The starting design was a 65-residue minibinder aimed at a glycosyl transferase from Acinetobacter equi, or possibly one domain of it.

Target sequence: MDRRKHIEEQFCGQNIQFNFFNAIDPLQIVNVQDQLNLSISQNDLTKGEIGCLLSHVSLWVKLLESNESYFTIFEDDVYLSSSAHLFLKSYNWIDQGIDLIKVELFDDDVMIKFFSKIKLKNNFHLQILKNRHLGTAGYIISREGAKKLIIYIKSLKKMLPIENFMFECFIKSNDVYQIFPALCVQDFIYNKESIVFNSYLQKERIKRQGGDISILKKI

Starting design: RVIRLRLDEDGDLVLVIPPEADDSVPFSEESVAAARAAGFTESSDSDADSLVFVSEDGRELTLRR

Here is the predicted structure of the unmutated complex.
Amino acid sequence: MDRRKHIEEQFCGQNIQFNFFNAIDPLQIVNVQDQLNLSISQNDLTKGEIGCLLSHVSLWVKLLESNESYFTIFEDDVYLSSSAHLFLKSYNWIDQGIDLIKVELFDDDVMIKFFSKIKLKNNFHLQILKNRHLGTAGYIISREGAKKLIIYIKSLKKMLPIENFMFECFIKSNDVYQIFPALCVQDFIYNKESIVFNSYLQKERIKRQGGDISILKKI
Amino acid sequence: RVIRLRLDEDGDLVLVIPPEADDSVPFSEESVAAARAAGFTESSDSDADSLVFVSEDGRELTLRR
């Protein structure tokens, strides 16, 4: 399936406004590193890994340059839950101090702090991640989260792949939340025909109210 | 695969949720041991379907049989 058409069908079907962002090409990495004041050794990461990391950092900088309070960032292979519109059209449901919310569910165990539940509407909730849960296919980030992540990434002596940085190392010193049920899954998880997730992919009528959502288009 | 309750190195109770798990935390010897190690004690509110644990500061957790 054409990834751009796939995303258009998913998001327009729920009346969710979004923008495409082209991932940083490996040929652009030196120029983008200079623009972001990052020094990333190719001994630490491949060019593809650097491009991915720079794409996420570029979106965090874009958030800070904007008037938006939050960005939601997706990769272009996600399938949305039928309930995604409830949480992606307005961010009024996010309490102050919540800076990073993982909205995808990766195909691995998830470890959460039991006494951290924040109830949301429609039997959704947030809980704090206690151990790595990789994947960067869908997350919500606040302006403060973007500041913290940019400061942290610039302090590193040795760079990590973006998913390890965000969802393994950063979570050791910062509260990072996971939403339950997930608002999206990657294509390969969707094709496993999970009964629970498939019930959330049914179409629902939605009213349009856009938040700034960016789709990271892989190259 | 089932949801498990553990006590981590920081003293926090942690749920371990596999990709295809049910929504409930099942009763298990591991989950009971974690609750007790965290300072929780079984409440008189427990019944045949549920073990209810309480802490001194009034937090509750429930394990389903």

Every structure and binding effect described here was computed, not measured. Residues numbered above 100 are the target's, and the rest are the binder's.

The binder laid its second strand along a target strand, with Leu13, Leu15 and Ile17 making backbone hydrogen bonds to Phe114, Ile112 and Val110, respectively. Nonpolar side chains gathered around Phe114 and Phe115. Asp8, Asp10 and Asp12 formed salt bridges with Lys130, and Arg1 with Asp109.

## Variant 1

V14M with L15W was predicted to bind far worse. Val14 had rested against Met111 and Lys130, and Leu15 against Ile112 and Phe114. With both enlarged, no reliable complex emerged, perhaps because the paired strands lacked room.

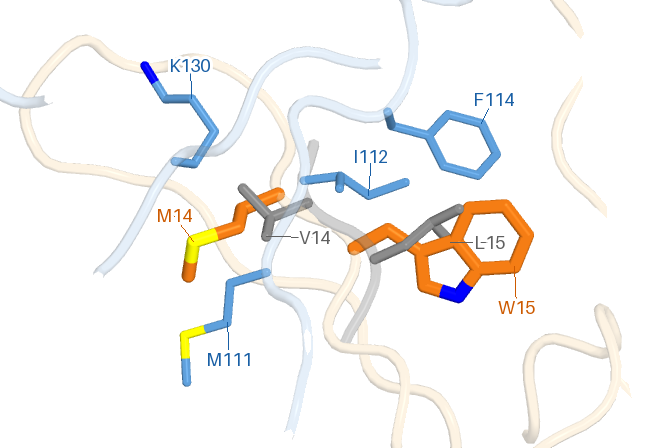
L15W and V14M near Met111, Ile112, Phe114 and Lys130, with old side chains gray, new ones orange and target residues blue. Here and below, any dashes link polar atoms that lie close in one sampled model; a bond that most other predictions lack is treated as absent in the text.

## Variant 2

V16I, D23Q and S24T together were expected to enhance affinity, and became the working design. Ile16 kept valine's contact with Met111 but left Asp109. Loop residue 23, previously unengaged, now hydrogen-bonded to His125 and Gln127, plausibly through glutamine's longer reach. Thr24, like the serine, stayed free. Pro19 and Val25 gained packing while Leu5, Ile17 and Leu61 lost some, and no single mutation could be credited.

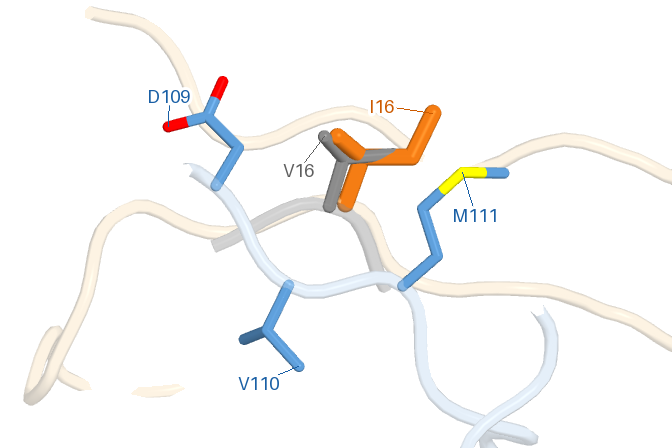
V16I beside the target's Asp109, Val110 and Met111.

## Variant 3

For E9A, V25I and T62I, the predicted effect was strongly negative, with no dependable binding mode. Only Val25 had held a steady target contact, with Phe114, so the contacts offered little explanation.

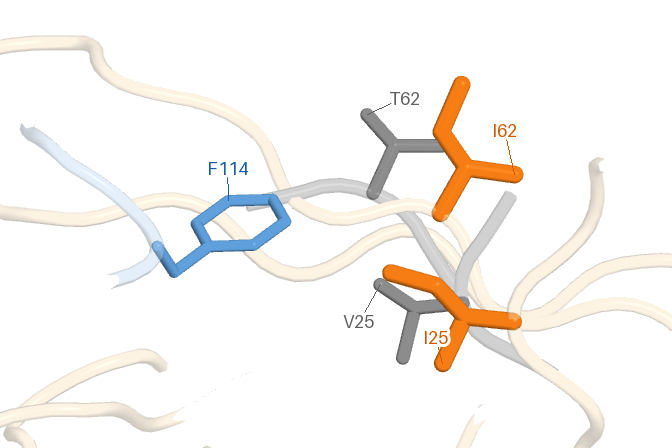
V25I and T62I with the target's Phe114.

## Variant 4

P19W plus E20I scored below the working design. Loop residue Pro19 had touched Leu105, Asp107 and Asp108. Tryptophan kept Leu105, reached Ile189 and Ile195, and hydrogen-bonded to Asp107, while Ile20 lost glutamate's contact with Leu105. Giving up proline's rigidity may have cost more than the new contacts returned.

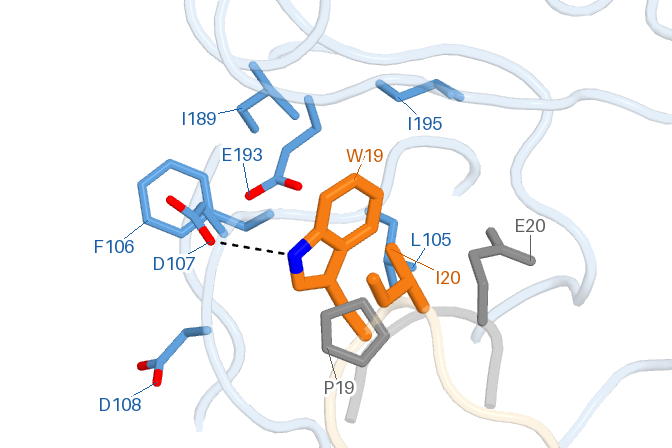
P19W and E20I among target residues including Leu105, Asp107, Ile189 and Ile195.

## Variant 5

R6I and E9A came out ahead in the prediction and were carried forward. Position 6, in the first strand, only grazed Met111 before and after, and position 9 remained unengaged. Leu5 regained Phe114, while Gln23 lost its bond to His125. Isoleucine suits strands, so the benefit may have been structural.

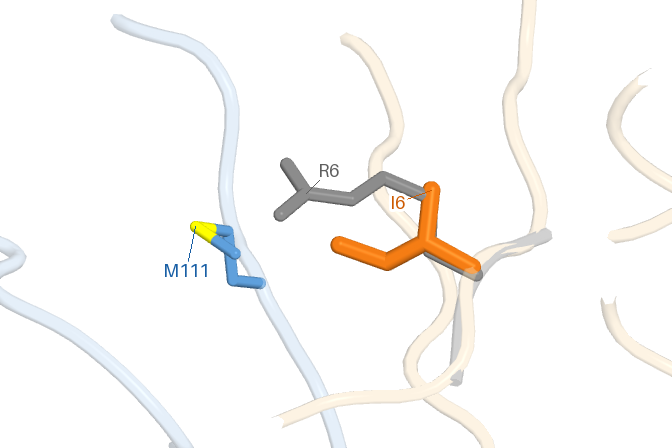
R6I near the target's Met111.

## Variant 6

R1G, L5E and L61V were expected to reduce affinity sharply, and the complex could not be modelled reliably. Arg1 had by then only brushed Asp109, but both leucines had leaned on Phe114. A charge and a shorter side chain probably made poor partners for that aromatic ring.

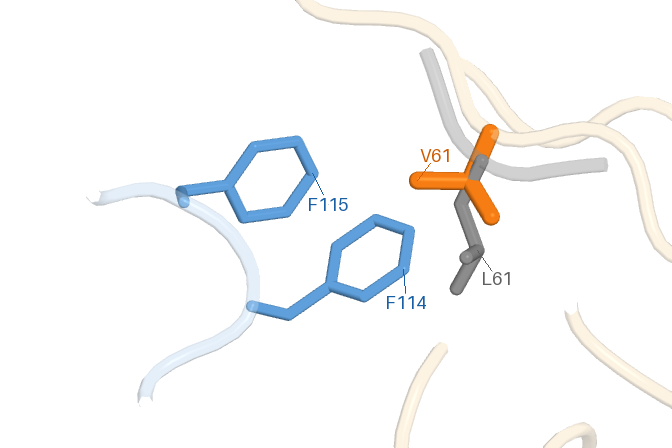
L61V near the target's Phe114 and Phe115, with the variant laid onto the earlier design's pose.

## Variant 7

Combining L5E, L15I and I17V scored far below the working design and gave no trustworthy pose. The original residues had covered Phe114, Ile112 and Val110. Glutamate again brought charge to a nonpolar patch, though reshaping two residues of the pairing strand may also have mattered.

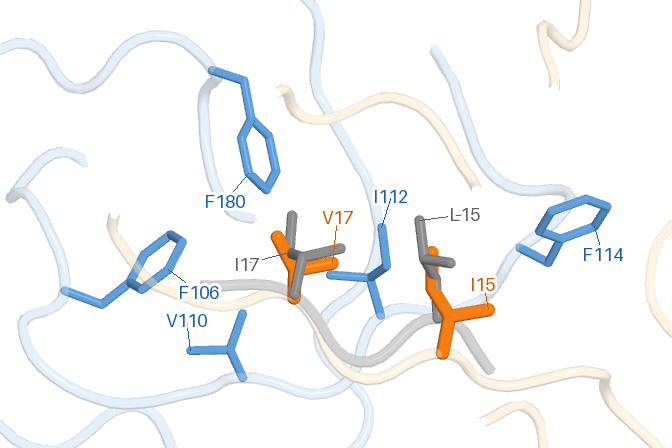
L15I and I17V near target residues including Val110, Ile112 and Phe114.

## Variant 8

D12E with E60M was predicted to bind much worse. Asp12 had formed salt bridges with both Lys113 and Lys130, whereas glutamate merely lay against Lys113. Position 60 skimmed Phe115 either way. Gln23 also lost its bond to Gln127. Since Glu12 kept the negative charge, the acid's placement seemed to matter.

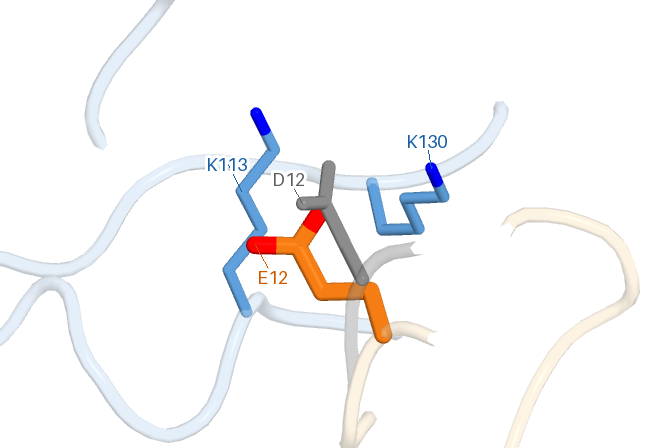
D12E with the target's Lys113 and Lys130.

## Variant 9

D12L and L61V fell far behind in the prediction, leaving the binder without a reliable placement. Leucine could not replace aspartate's salt bridges to the two lysines, and valine shortened a side chain that had reached Phe114. Either loss could have been responsible.

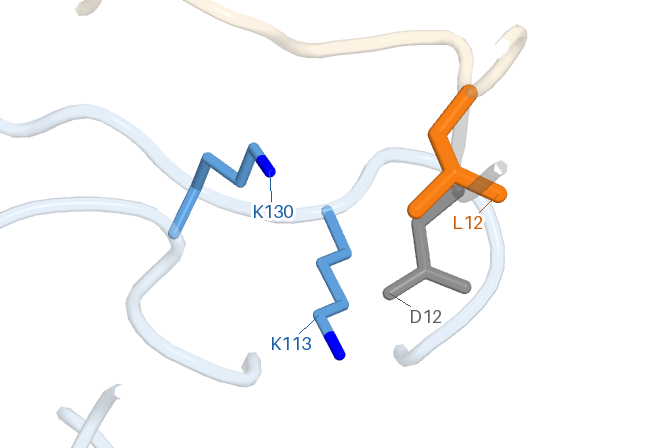
D12L with the target's Lys113 and Lys130.

## Variant 10

The predicted effect of I16V with V32L was large and negative. Restored Val16 touched Asp109 as well as Met111, while helix position 32 stayed off the target. Ile17 gained Ile112, but Asp12 lost its Lys113 salt bridge, and Pro19 and Val25 lost packing. These shifts did not clearly explain so large a drop.

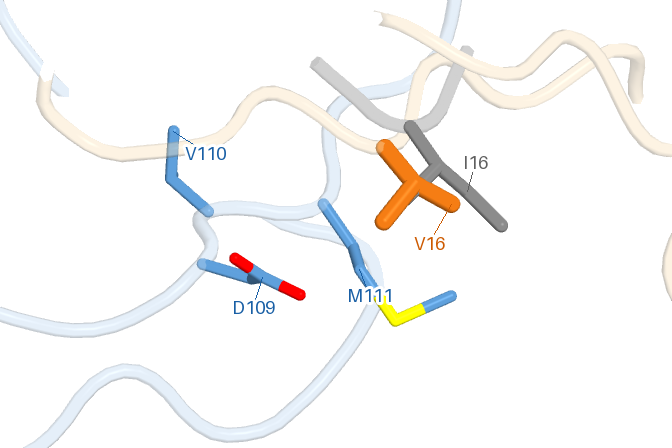
I16V beside the target's Asp109, Val110 and Met111.

## Variant 11

L15F, I17L and E60N were expected to reduce affinity. Both backbone hydrogen bonds survived, Phe15 kept leucine's partners, Leu17 added Ile112, and Gln23 regained His125. Position 60 still only skimmed Phe115. The contacts left the decline unexplained, though the new shapes may have fitted less comfortably.

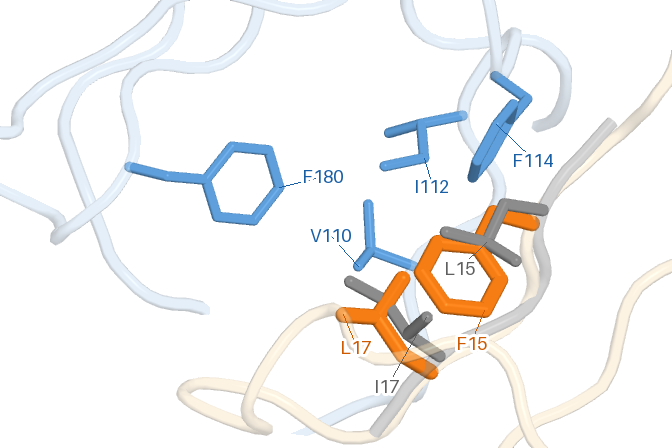
L15F and I17L near the target's Val110, Ile112, Phe114 and Phe180.

## Variant 12

With L5G and R59L, the design scored far lower and had no credible pose. Leu5 had contacted Phe114, and Arg59 had lain against Phe115. Glycine removed a side chain altogether and may also have loosened the first strand.

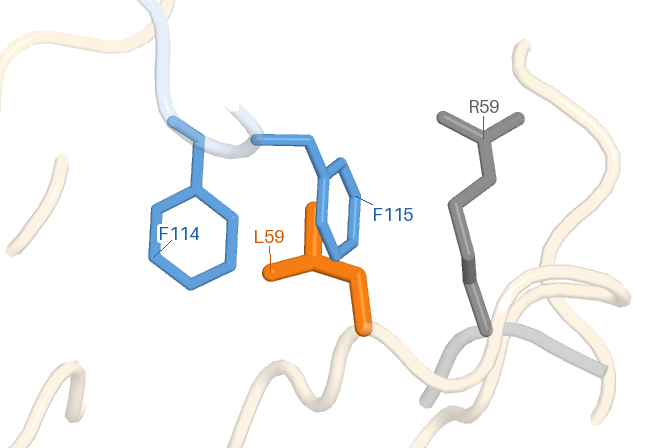
R59L near the target's Phe114 and Phe115, with the variant laid onto the earlier design's pose.

## Variant 13

I3T and S31A came out far ahead in the prediction, giving a new working design. Neither position, one in a loop and one in the helix, held a steady target contact before or after. Elsewhere, Ile16 gained Asp109, Ile17 gained Ile112, and Gln23 bonded to His125 again. The Lys113 salt bridge and some Pro19 and Val25 packing disappeared. Alanine favors helices, so the gain may have arisen within the binder's fold.

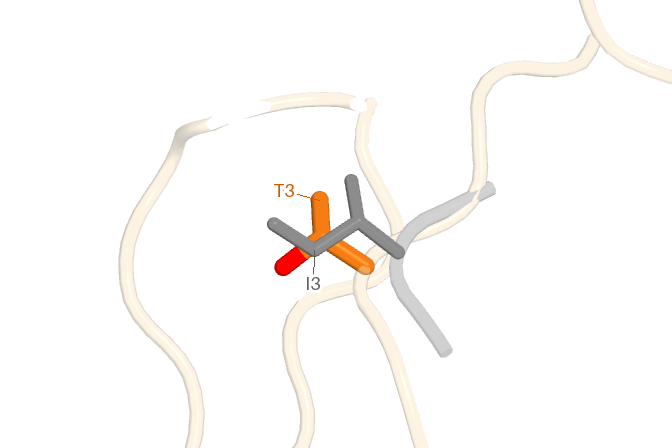
I3T, with no target residue close enough to be drawn.

## Variant 14

L13A with L15A was predicted to bind far worse, and no convincing complex formed. The leucines had covered Phe115, Ile112 and Phe114. Alanine can make the same backbone hydrogen bonds, which suggested that strand pairing also needed side-chain packing.

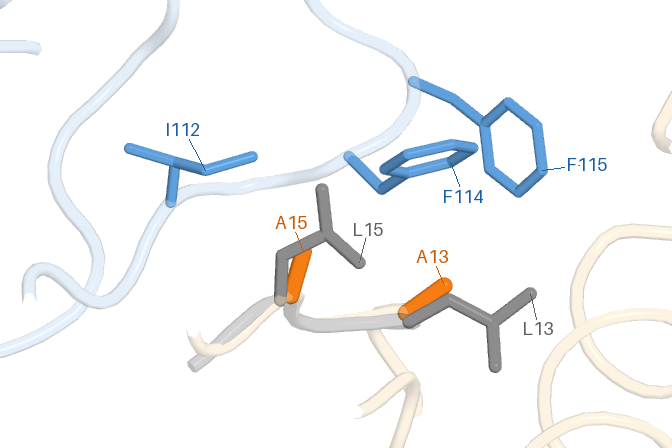
L13A and L15A with the target's Ile112, Phe114 and Phe115.

## Variant 15

V2P and F40L scored about level with the working design and were not kept. Position 2 stayed off the target, and Leu40 met Phe115 as phenylalanine had. That loop position apparently did not require an aromatic ring.

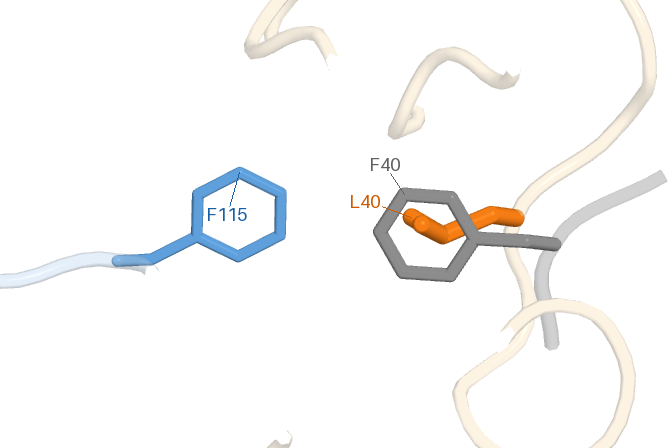
F40L beside the target's Phe115.

## Variant 16

For L13W, I17V and V25I, the predicted effect was negative. Trp13 kept leucine's backbone bond and its contact with Phe115, and Ile25 settled against Phe114, which valine had only grazed. The shorter Val17 held Val110 but lost Ile112, and Asp12 stopped packing against Lys130. Those losses may have outweighed the gain.

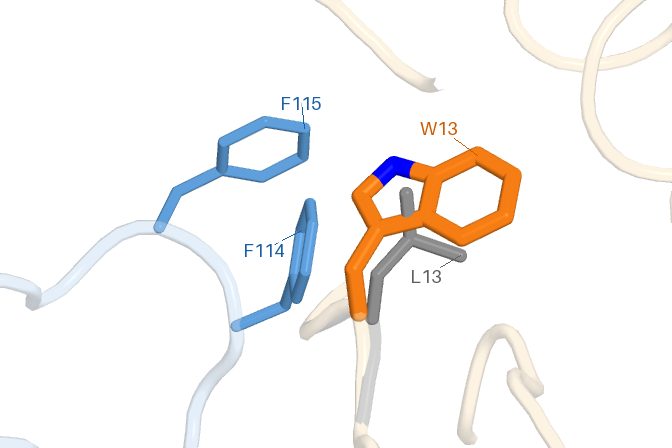
L13W with the target's Phe114 and Phe115.

## What the target wants

The best design overall was variant 13, carrying I3T, R6I, E9A, V16I, D23Q, S24T and S31A. It was predicted to bind far better than the start, with a confidently modelled interface.

Final design: RVTRLILDADGDLVLIIPPEADQTVPFSEEAVAAARAAGFTESSDSDADSLVFVSEDGRELTLRR

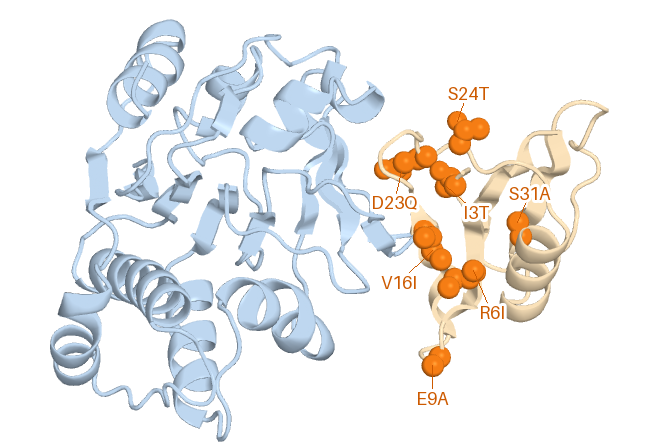
The final complex, with the target pale blue, the binder pale orange and side chains that differ from the start as orange spheres.

The predictions favored a binder strand paired with target residues 110 to 114, carrying medium-sized nonpolar side chains: Leu13, Val14, Leu15, Ile16 and Ile17. Around Phe114 and Phe115 they favored Leu5, Arg59 and Leu61, with phenylalanine or leucine at position 40. Polar support came from Asp8, Asp10 and Asp12 at Lys130, Arg1 at Asp109, and Gln23 at His125 and Gln127.

Variants fared worse in the predictions when they replaced Asp12, Leu15, Ile17 or Pro19, put charge or glycine at position 5, or shortened Leu61. Because mutations always came in groups, these are cautions about positions whose individual effects remain uncertain. The predictions also favored some changes outside the interface, so those positions deserve attention too.